Edits to a minibinder against a cupin type-2 domain

A tryptophan on one strand of the target, a cupin type-2 domain-containing protein, met the last residue of a 79-residue helical binder. Nearby lay a hydrophobic patch and several histidines, flanked by loops.

Target sequence: MSNKNEIVKEMIFPIGDKNNAFKDYFVGQSYLNMLTTERVGIGNVTFEPKCRNNWHIHHKGGQILLVTGGRGYYQEWGKEARELFPGDVVNIPPEVKHWHGASKDSWFSHLAVEVPADGASNEWLEAVSDDDYNKLK

Starting binder: GEEEIDELIQEAAKRFIKLMKRFNERRRNKGDSSAYEQLEEDLKELMDELVEEFSKDHGVDPEEARRIVRLAAAMAFMF

Folding the sequences together gives this model.
Amino acid sequence: MSNKNEIVKEMIFPIGDKNNAFKDYFVGQSYLNMLTTERVGIGNVTFEPKCRNNWHIHHKGGQILLVTGGRGYYQEWGKEARELFPGDVVNIPPEVKHWHGASKDSWFSHLAVEVPADGASNEWLEAVSDDDYNKLK
Amino acid sequence: GEEEIDELIQEAAKRFIKLMKRFNERRRNKGDSSAYEQLEEDLKELMDELVEEFSKDHGVDPEEARRIVRLAAAMAFMF
């Protein structure tokens, strides 16, 4: 019974609801909780095992990931995937095609911090194929 | 209730996401300046439309409708 409480303590921020609005841009099930939306948007994003978002680009502003739980990956187009653990920070540059999500055997959670910029926007692209994803550990 | 409000947030977010998809297509096809000018007009129109729709068709208090619409837009443009 005591170990249950230790696992729950790894979840610092509320997981939120199923991410139905963005389901066409994720493979698998994710959860989204908008923590604050004024001046700088911050959301808590949680991925079930194997869940990952599509390739996408943040125009002009970029995004910062603060990893809070589990194990996941971040990959820029044309580069090797980077394994992510709690405490890792990914400062995603604008105009770089990338994806991120959970590993095969672990859920994954991170804060997403919007980097404000005039005319900032997100552009969703293709899914990360099972063939490419399954090469990761 | 709470479930109904969540459904309105999700529905609004999907419409903003669709608007953003059209914006990205226009930007690729017509260039930045044209796309951004149209985006500003489209956002104002959609926000006004959703607030009116939620207020009149779903009986949501106007202030709450504005809150819902702003939250949905934030979701759509952050991710």
């Amino acid at each position: 019974m005591s170990n249950k409480n230790e696992i729950v303590k790894e979840m610092i921020f509320p997981i939120g609801d199923k991410n139905n609005a963005f389901k066409d841009y994720f493979v698998g099930q994710s959860y989204l909780n908008m923590l604050t939306t004024e001046r700088v948007g911050i959301g808590n994003v949680t991925f079930e095992p194997k869940c990952r978002n599509n390739w996408h680009i943040h125009h002009k502003g970029g995004q910062i990931l603060l990893v809070t739980g589990g194990r996941g990956y971040y990959q820029e187009w044309g580069k090797e995937a980077r394994e992510l653990f709690p405490g890792d920070v990914v400062n995603i540059p604008p105009e770089v095609k990338h994806w991120h999500g959970a590993s095969k055997d672990s859920w994954f959670s991170h804060l997403a911090v919007e980097v404000p910029a005039d005319g900032a926007s997100n552009e969703w692209l293709e899914a990360v194929s099972d063939d490419d994803y399954n090469k990761l550990k | 209730g709470e479930e109904e409000i969540d459904e309105l947030i999700q529905e609004a977010a999907k419409r903003f996401i669709k608007l953003m998809k059209r914006f990205n297509e226009r930007r690729r096809n017509k260039g930045d300046s044209s796309a951004y000018e149209q985006l500003e007009e489209d956002l104002k129109e959609l926000m006004d439309e959703l607030v009116e729709e939620f207020s009149k068709d779903h009986g949501v208090d106007p202030e709450e409708a504005r809150r819902i619409v702003r939250l949905a837009a934030a979701m759509a443009f952050m991710f």

All structures and effects on binding described here were computed, not measured. Each variant was made from the parent, the best design up to that point, and compared with it.

Variant 1. F23Y added a hydroxyl to a helix 1 ring that rested against target S121. Predicted recognition of the target improved, and this became the parent. Y23 kept that contact, packed on target G119 and hydrogen-bonded to its backbone, a bond that binder Y36 gave up. Binder N24 also bonded to target S121, and binder D32 formed a salt bridge with target K60. The hydroxyl probably helped seat the binder against this loop.

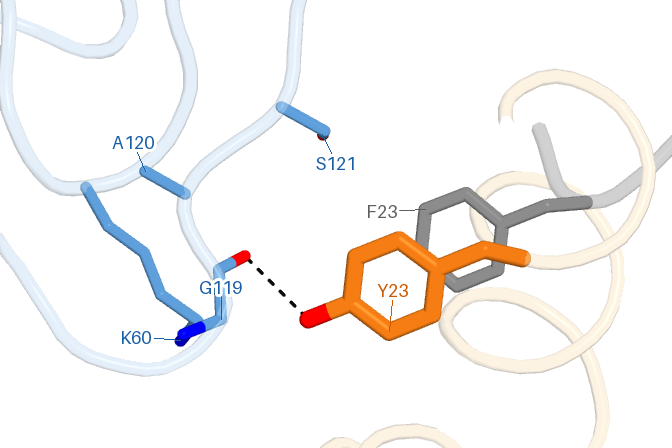
F23Y near target K60, G119, A120 and S121, with the old side chain gray, the new one orange and target residues blue. Each close-up shows one of several predicted models, with close polar atoms joined by dashes; the description keeps to bonds found in a majority of the models.

Variant 2. F77Q replaced a helix 3 ring that only grazed target E114, A120 and N122. Modelled binding worsened, and the parent stayed. Q77 made a backbone hydrogen bond to target N122, but the Y23 contacts with target G119 and the D32 salt bridge disappeared. The ring may have supported the binder's shape.

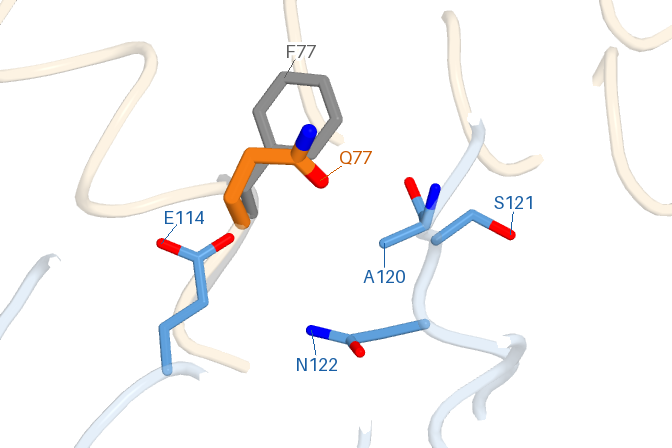
F77Q beside target E114, A120, S121 and N122.

Variant 3. M78I changed a helix 3 residue lying on target M34, G41, I42, A112 and E114, with backbone bonds to target Q63 and N122. The binder was predicted to bind about as before, and the edit was not kept. I78 retained target M34, I42, A112 and Q63, suggesting that a shorter, branched hydrophobe covered enough of the patch.

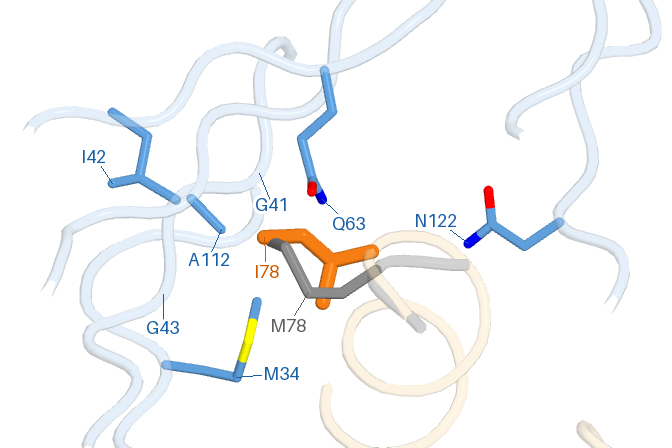
M78I among target M34, I42, Q63 and A112.

Variant 4. Y36V shrank a helix 2 residue that leaned on target D118 and G119. The computed grip was about as firm, so the parent stood. V36 scarcely reached target G119, while binder F77 settled against target A120. The large ring seemed dispensable.

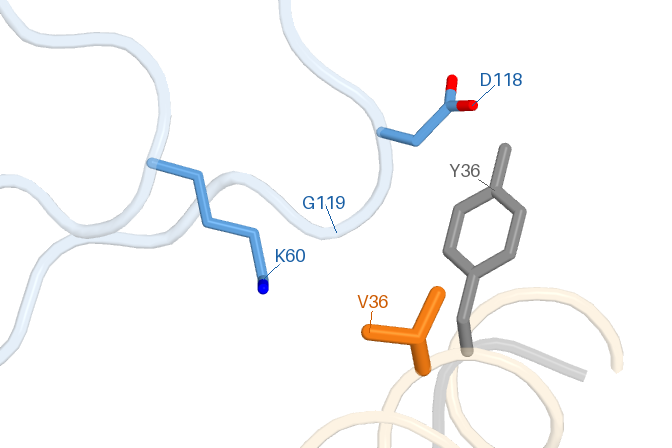
Y36V near target K60, D118 and G119.

Variant 5. D6Y removed a helix 1 negative charge that sat close to another, target D17. It produced tighter predicted binding and became the parent. Y6 packed against target D17 and hydrogen-bonded to target N20 and the K18 backbone, while binder Q10 gained a bond to the N20 backbone. Relief of repulsion and the added contacts probably both helped.

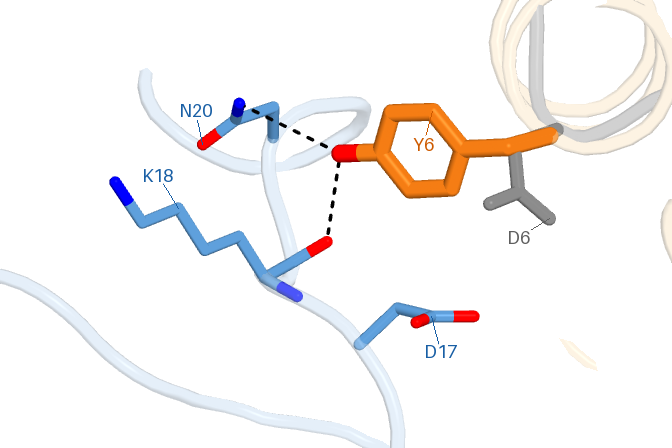
D6Y beside target D17, K18 and N20.

Variant 6. A13R enlarged a helix 1 residue that brushed target A21, and M78F put a ring where methionine filled the hydrophobic patch. Predicted binding fell sharply, and both edits were dropped. The complex could not be modelled with confidence, leaving no contacts to interpret. Crowding at either position was plausible but untested separately.

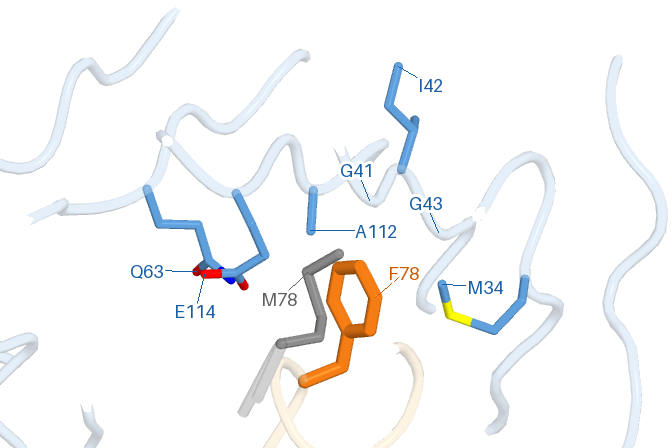
M78F with target M34, I42, Q63, A112 and E114.

Variant 7. Y23W replaced the tyrosine that touched target G119 and S121. Predicted recognition was poorer, and the parent was retained. W23 found no lasting contact, and both the D32 salt bridge and the backbone bond from binder F79 to target N122 were lost. The bulkier indole probably fitted this loop poorly.

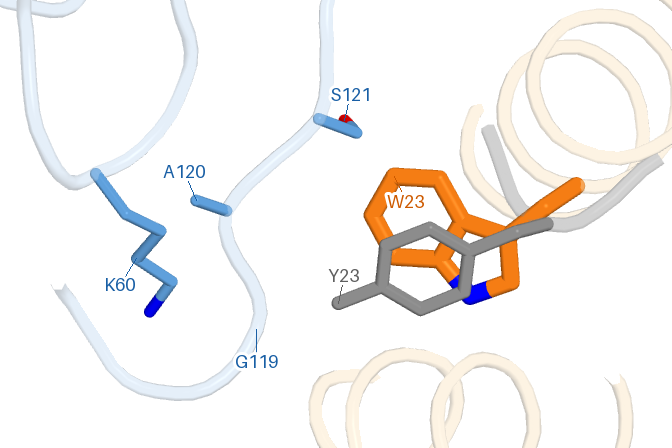
Y23W near target K60, G119, A120 and S121.

Variant 8. N24D charged a helix 1 amide that hydrogen-bonded to target S121 and the N122 backbone. Modelled binding worsened greatly, and the edit was discarded. D24 lost these bonds and lay against target E123, while binder Y23 let go of target G119. Aspartate lacks the amide's hydrogen-bond donor and brought negative charge beside a glutamate, and either could explain the loss.

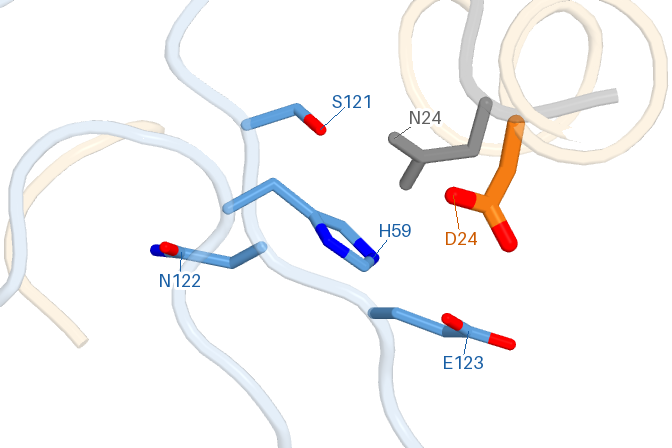
N24D beside target H59, S121, N122 and E123.

Variant 9. K21W swapped a helix 1 lysine that lightly touched target Y25. The binder was expected to bind less readily, so lysine stayed. W21 only skimmed target W124, and the contacts offered no clear explanation.

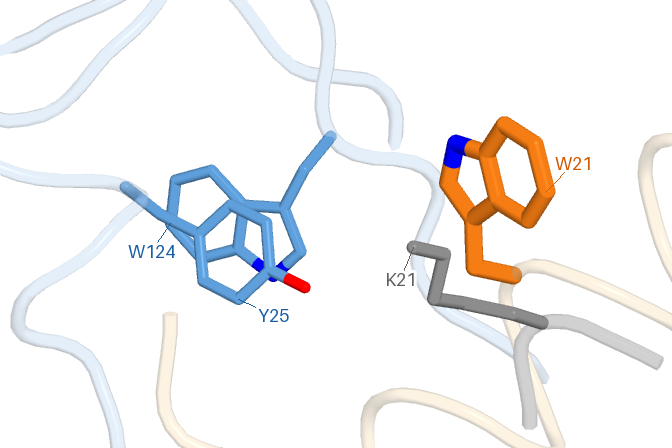
K21W near target Y25 and W124.

Variant 10. R28E reversed the charge of a helix 1 residue salt-bridged to target E123. The predicted grip was about equally firm, and the parent remained. E28 now sat near a like charge, so this bridge apparently contributed little.

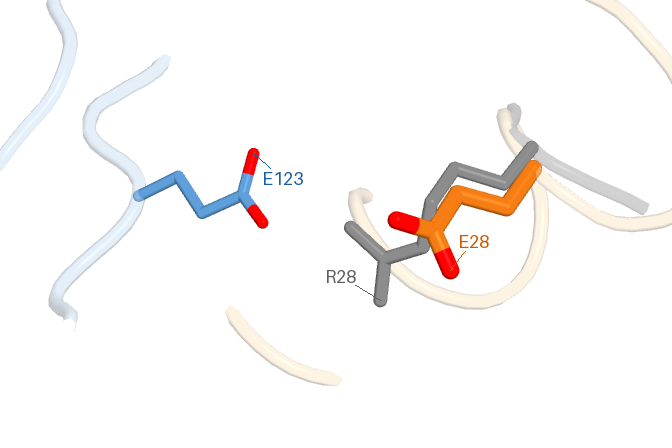
R28E beside target E123.

Variant 11. D32E lengthened the helix 2 partner of target K60, and F77R replaced the ring that grazed target E114 and A120. Together they produced much looser computed binding, and neither was kept. R77 gained a salt bridge to target E114 and a backbone bond to target Q63, but E32 lost its partner. Binder Y6, Q10 and K14 also lost contacts with target K18, N20 and A21, hinting that the binder had shifted.

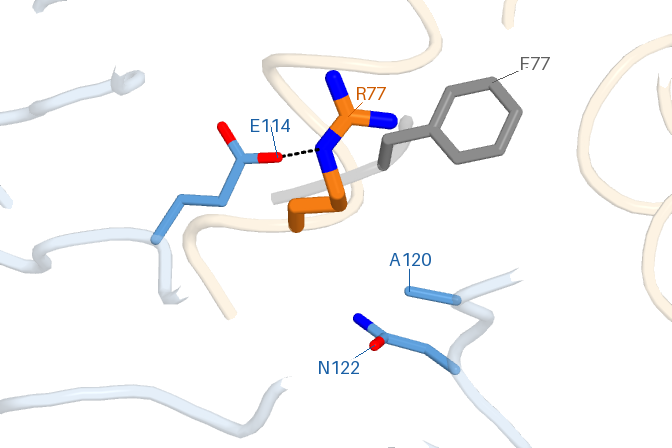
F77R near target E114, A120 and N122.

Variant 12. R70K changed a helix 3 residue with no regular target contact, and F79N replaced the terminal ring that packed on target F22, L32, V45 and W124. Predicted binding showed little change, and the parent stood. K70 stayed clear of the target, while N79 kept only target W124. The contacts did not explain why losing so much packing was tolerated.

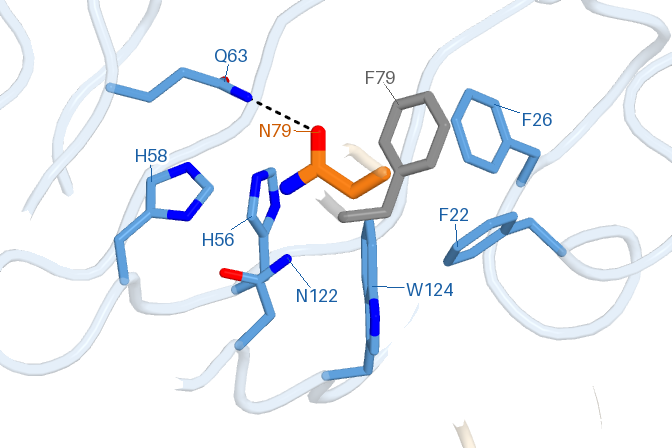
F79N among target F22, F26, N122 and W124.

Variant 13. Y23M removed the ring on target G119 and S121, and R28F removed the bridge to target E123. Predicted recognition was far poorer, and the pair was dropped. M23 made no persistent contact, and F28 lay on target H59, which lost its hydrogen bond to binder R27. The D32 bridge also broke. Earlier variants made position 23 the likelier cause, though F28 may have interfered too.

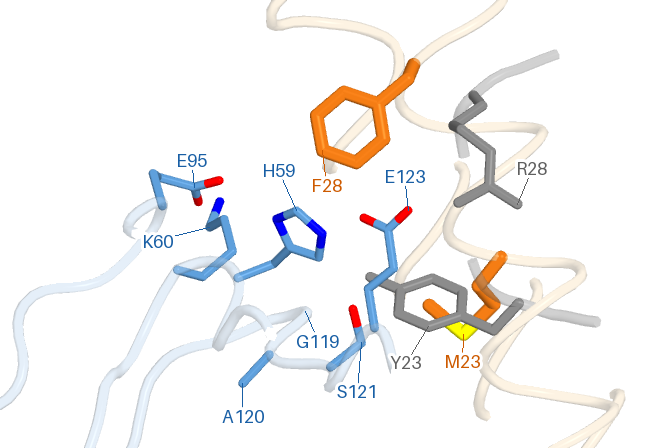
Y23M and R28F near target H59, K60, G119, S121 and E123.

Variant 14. L71N made polar a helix 3 residue resting on target M34, and F79W enlarged the terminal ring beside target W124. Modelled binding worsened, leaving the parent in place. N71 moved to target T37. W79 gained target F26 but lost L32, and its backbone bond switched from target N122 to H58. Lost hydrophobic cover or added bulk could have been responsible.

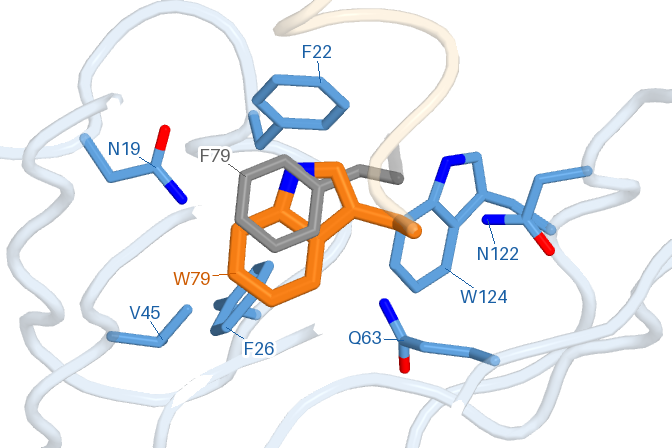
F79W among target F22, F26, V45, N122 and W124.

Variant 15. A13V modestly enlarged the residue brushing target A21, while M78I again replaced the methionine on the hydrophobic patch. The binder was predicted to bind more readily, and both edits entered the parent. V13 packed on target A21 and F22, I78 kept the methionine's contacts and added target L32, and binder F79 gained a backbone bond to target H58. Since M78I alone had been neutral in an earlier parent, V13 probably helped, though it was never tested by itself.

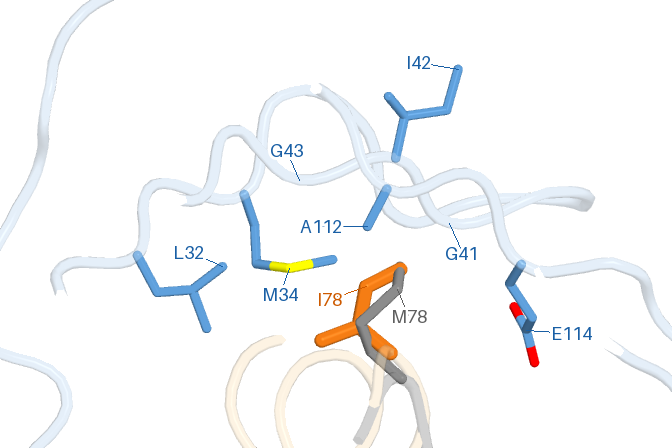
M78I among target L32, M34, I42, A112 and E114.

Variant 16. N24T altered the amide bonded to target S121 and N122, and R27S shortened a helix 1 arginine that packed on and hydrogen-bonded to target H59. The computed grip was less firm, and neither edit was kept. T24 merely touched target E123, S27 made no stable contact, and binder M20 and Y23 lost target N122 and G119, respectively. Both new side chains probably lacked the reach of the originals.

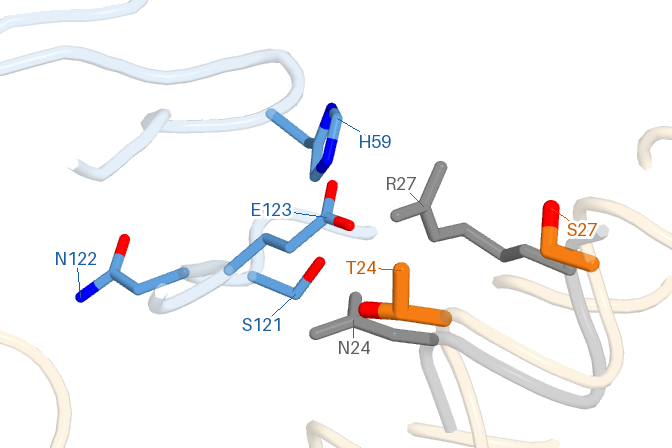
N24T and R27S near target H59, S121, N122 and E123.

Variant 17. I17L reshaped a helix 1 hydrophobe lying on target F22 and Y25. It produced roughly equivalent predicted binding and was not adopted. L17 touched the same rings. The Y23 contacts with target G119 and the D32 bridge vanished, perhaps offset by new contacts, including a salt bridge from binder R27 to target E123.

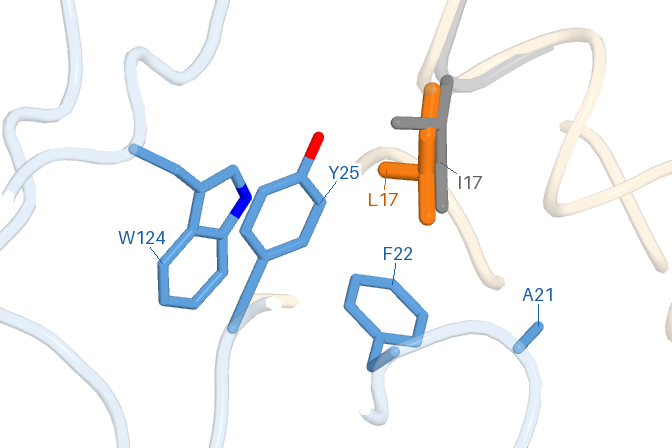
I17L beside target A21, F22, Y25 and W124.

Variant 18. I17L, at the residue on target F22 and Y25, was paired with D57N, at a helix 2 position without a regular target contact. Predicted binding was essentially unchanged, and the parent stayed. L17 again kept both rings, and N57 remained uninvolved. The same Y23 and D32 contacts were lost, suggesting that neither was essential in itself.

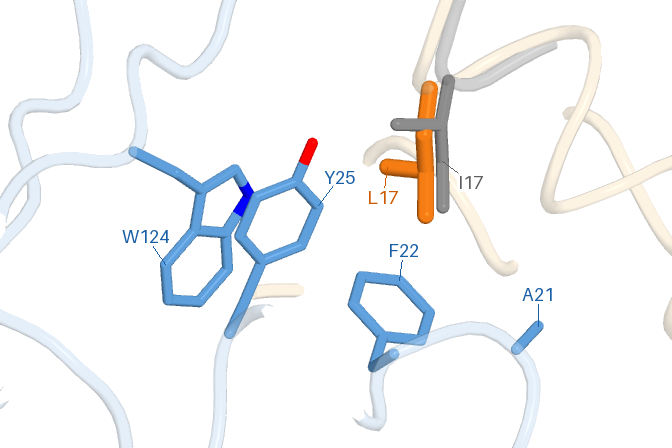
I17L in the variant with D57N, near target F22 and Y25.

The best design was variant 15, carrying D6Y, A13V, F23Y and M78I. Its interface was modelled confidently, and its predicted binding was far better than that of the start.

Final binder: GEEEIYELIQEAVKRFIKLMKRYNERRRNKGDSSAYEQLEEDLKELMDELVEEFSKDHGVDPEEARRIVRLAAAMAFIF

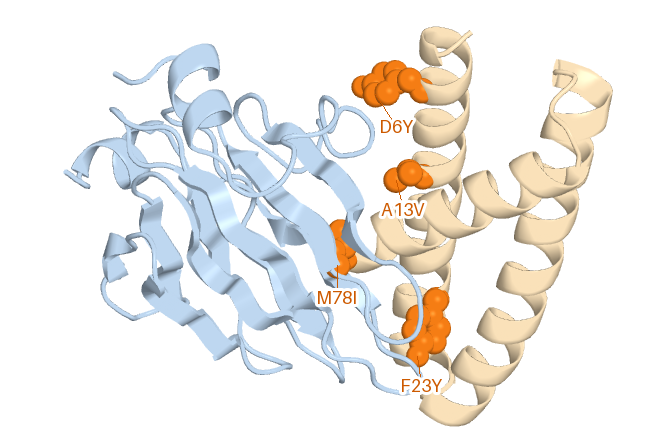
The final complex, with the target pale blue, the binder pale orange and side chains that differ from the start as orange spheres.

The predictions favored a binder whose first helix engaged both target loops. Against target D17 to F22, they preferred tyrosine to an acid at binder position 6, and probably a small hydrophobe at 13, with isoleucine or leucine at 17 on target F22 and Y25. Along target G119 to N122, they favored tyrosine at 23 and asparagine at 24, with R27 retained beside target H59.

On the patch around target L32, M34, I42 and A112, methionine or isoleucine suited binder position 78, alongside L71 and M75. Phenylalanine was preferred at 77, whereas binder positions 28, 36 and 79 tolerated substantial changes. The predictions argued against aspartate at 24, tryptophan at 21 or 23, and glutamine at 77. Bulky residues at 13 and 78, and tryptophan at 79, were also suspect, though these were tried only alongside other edits.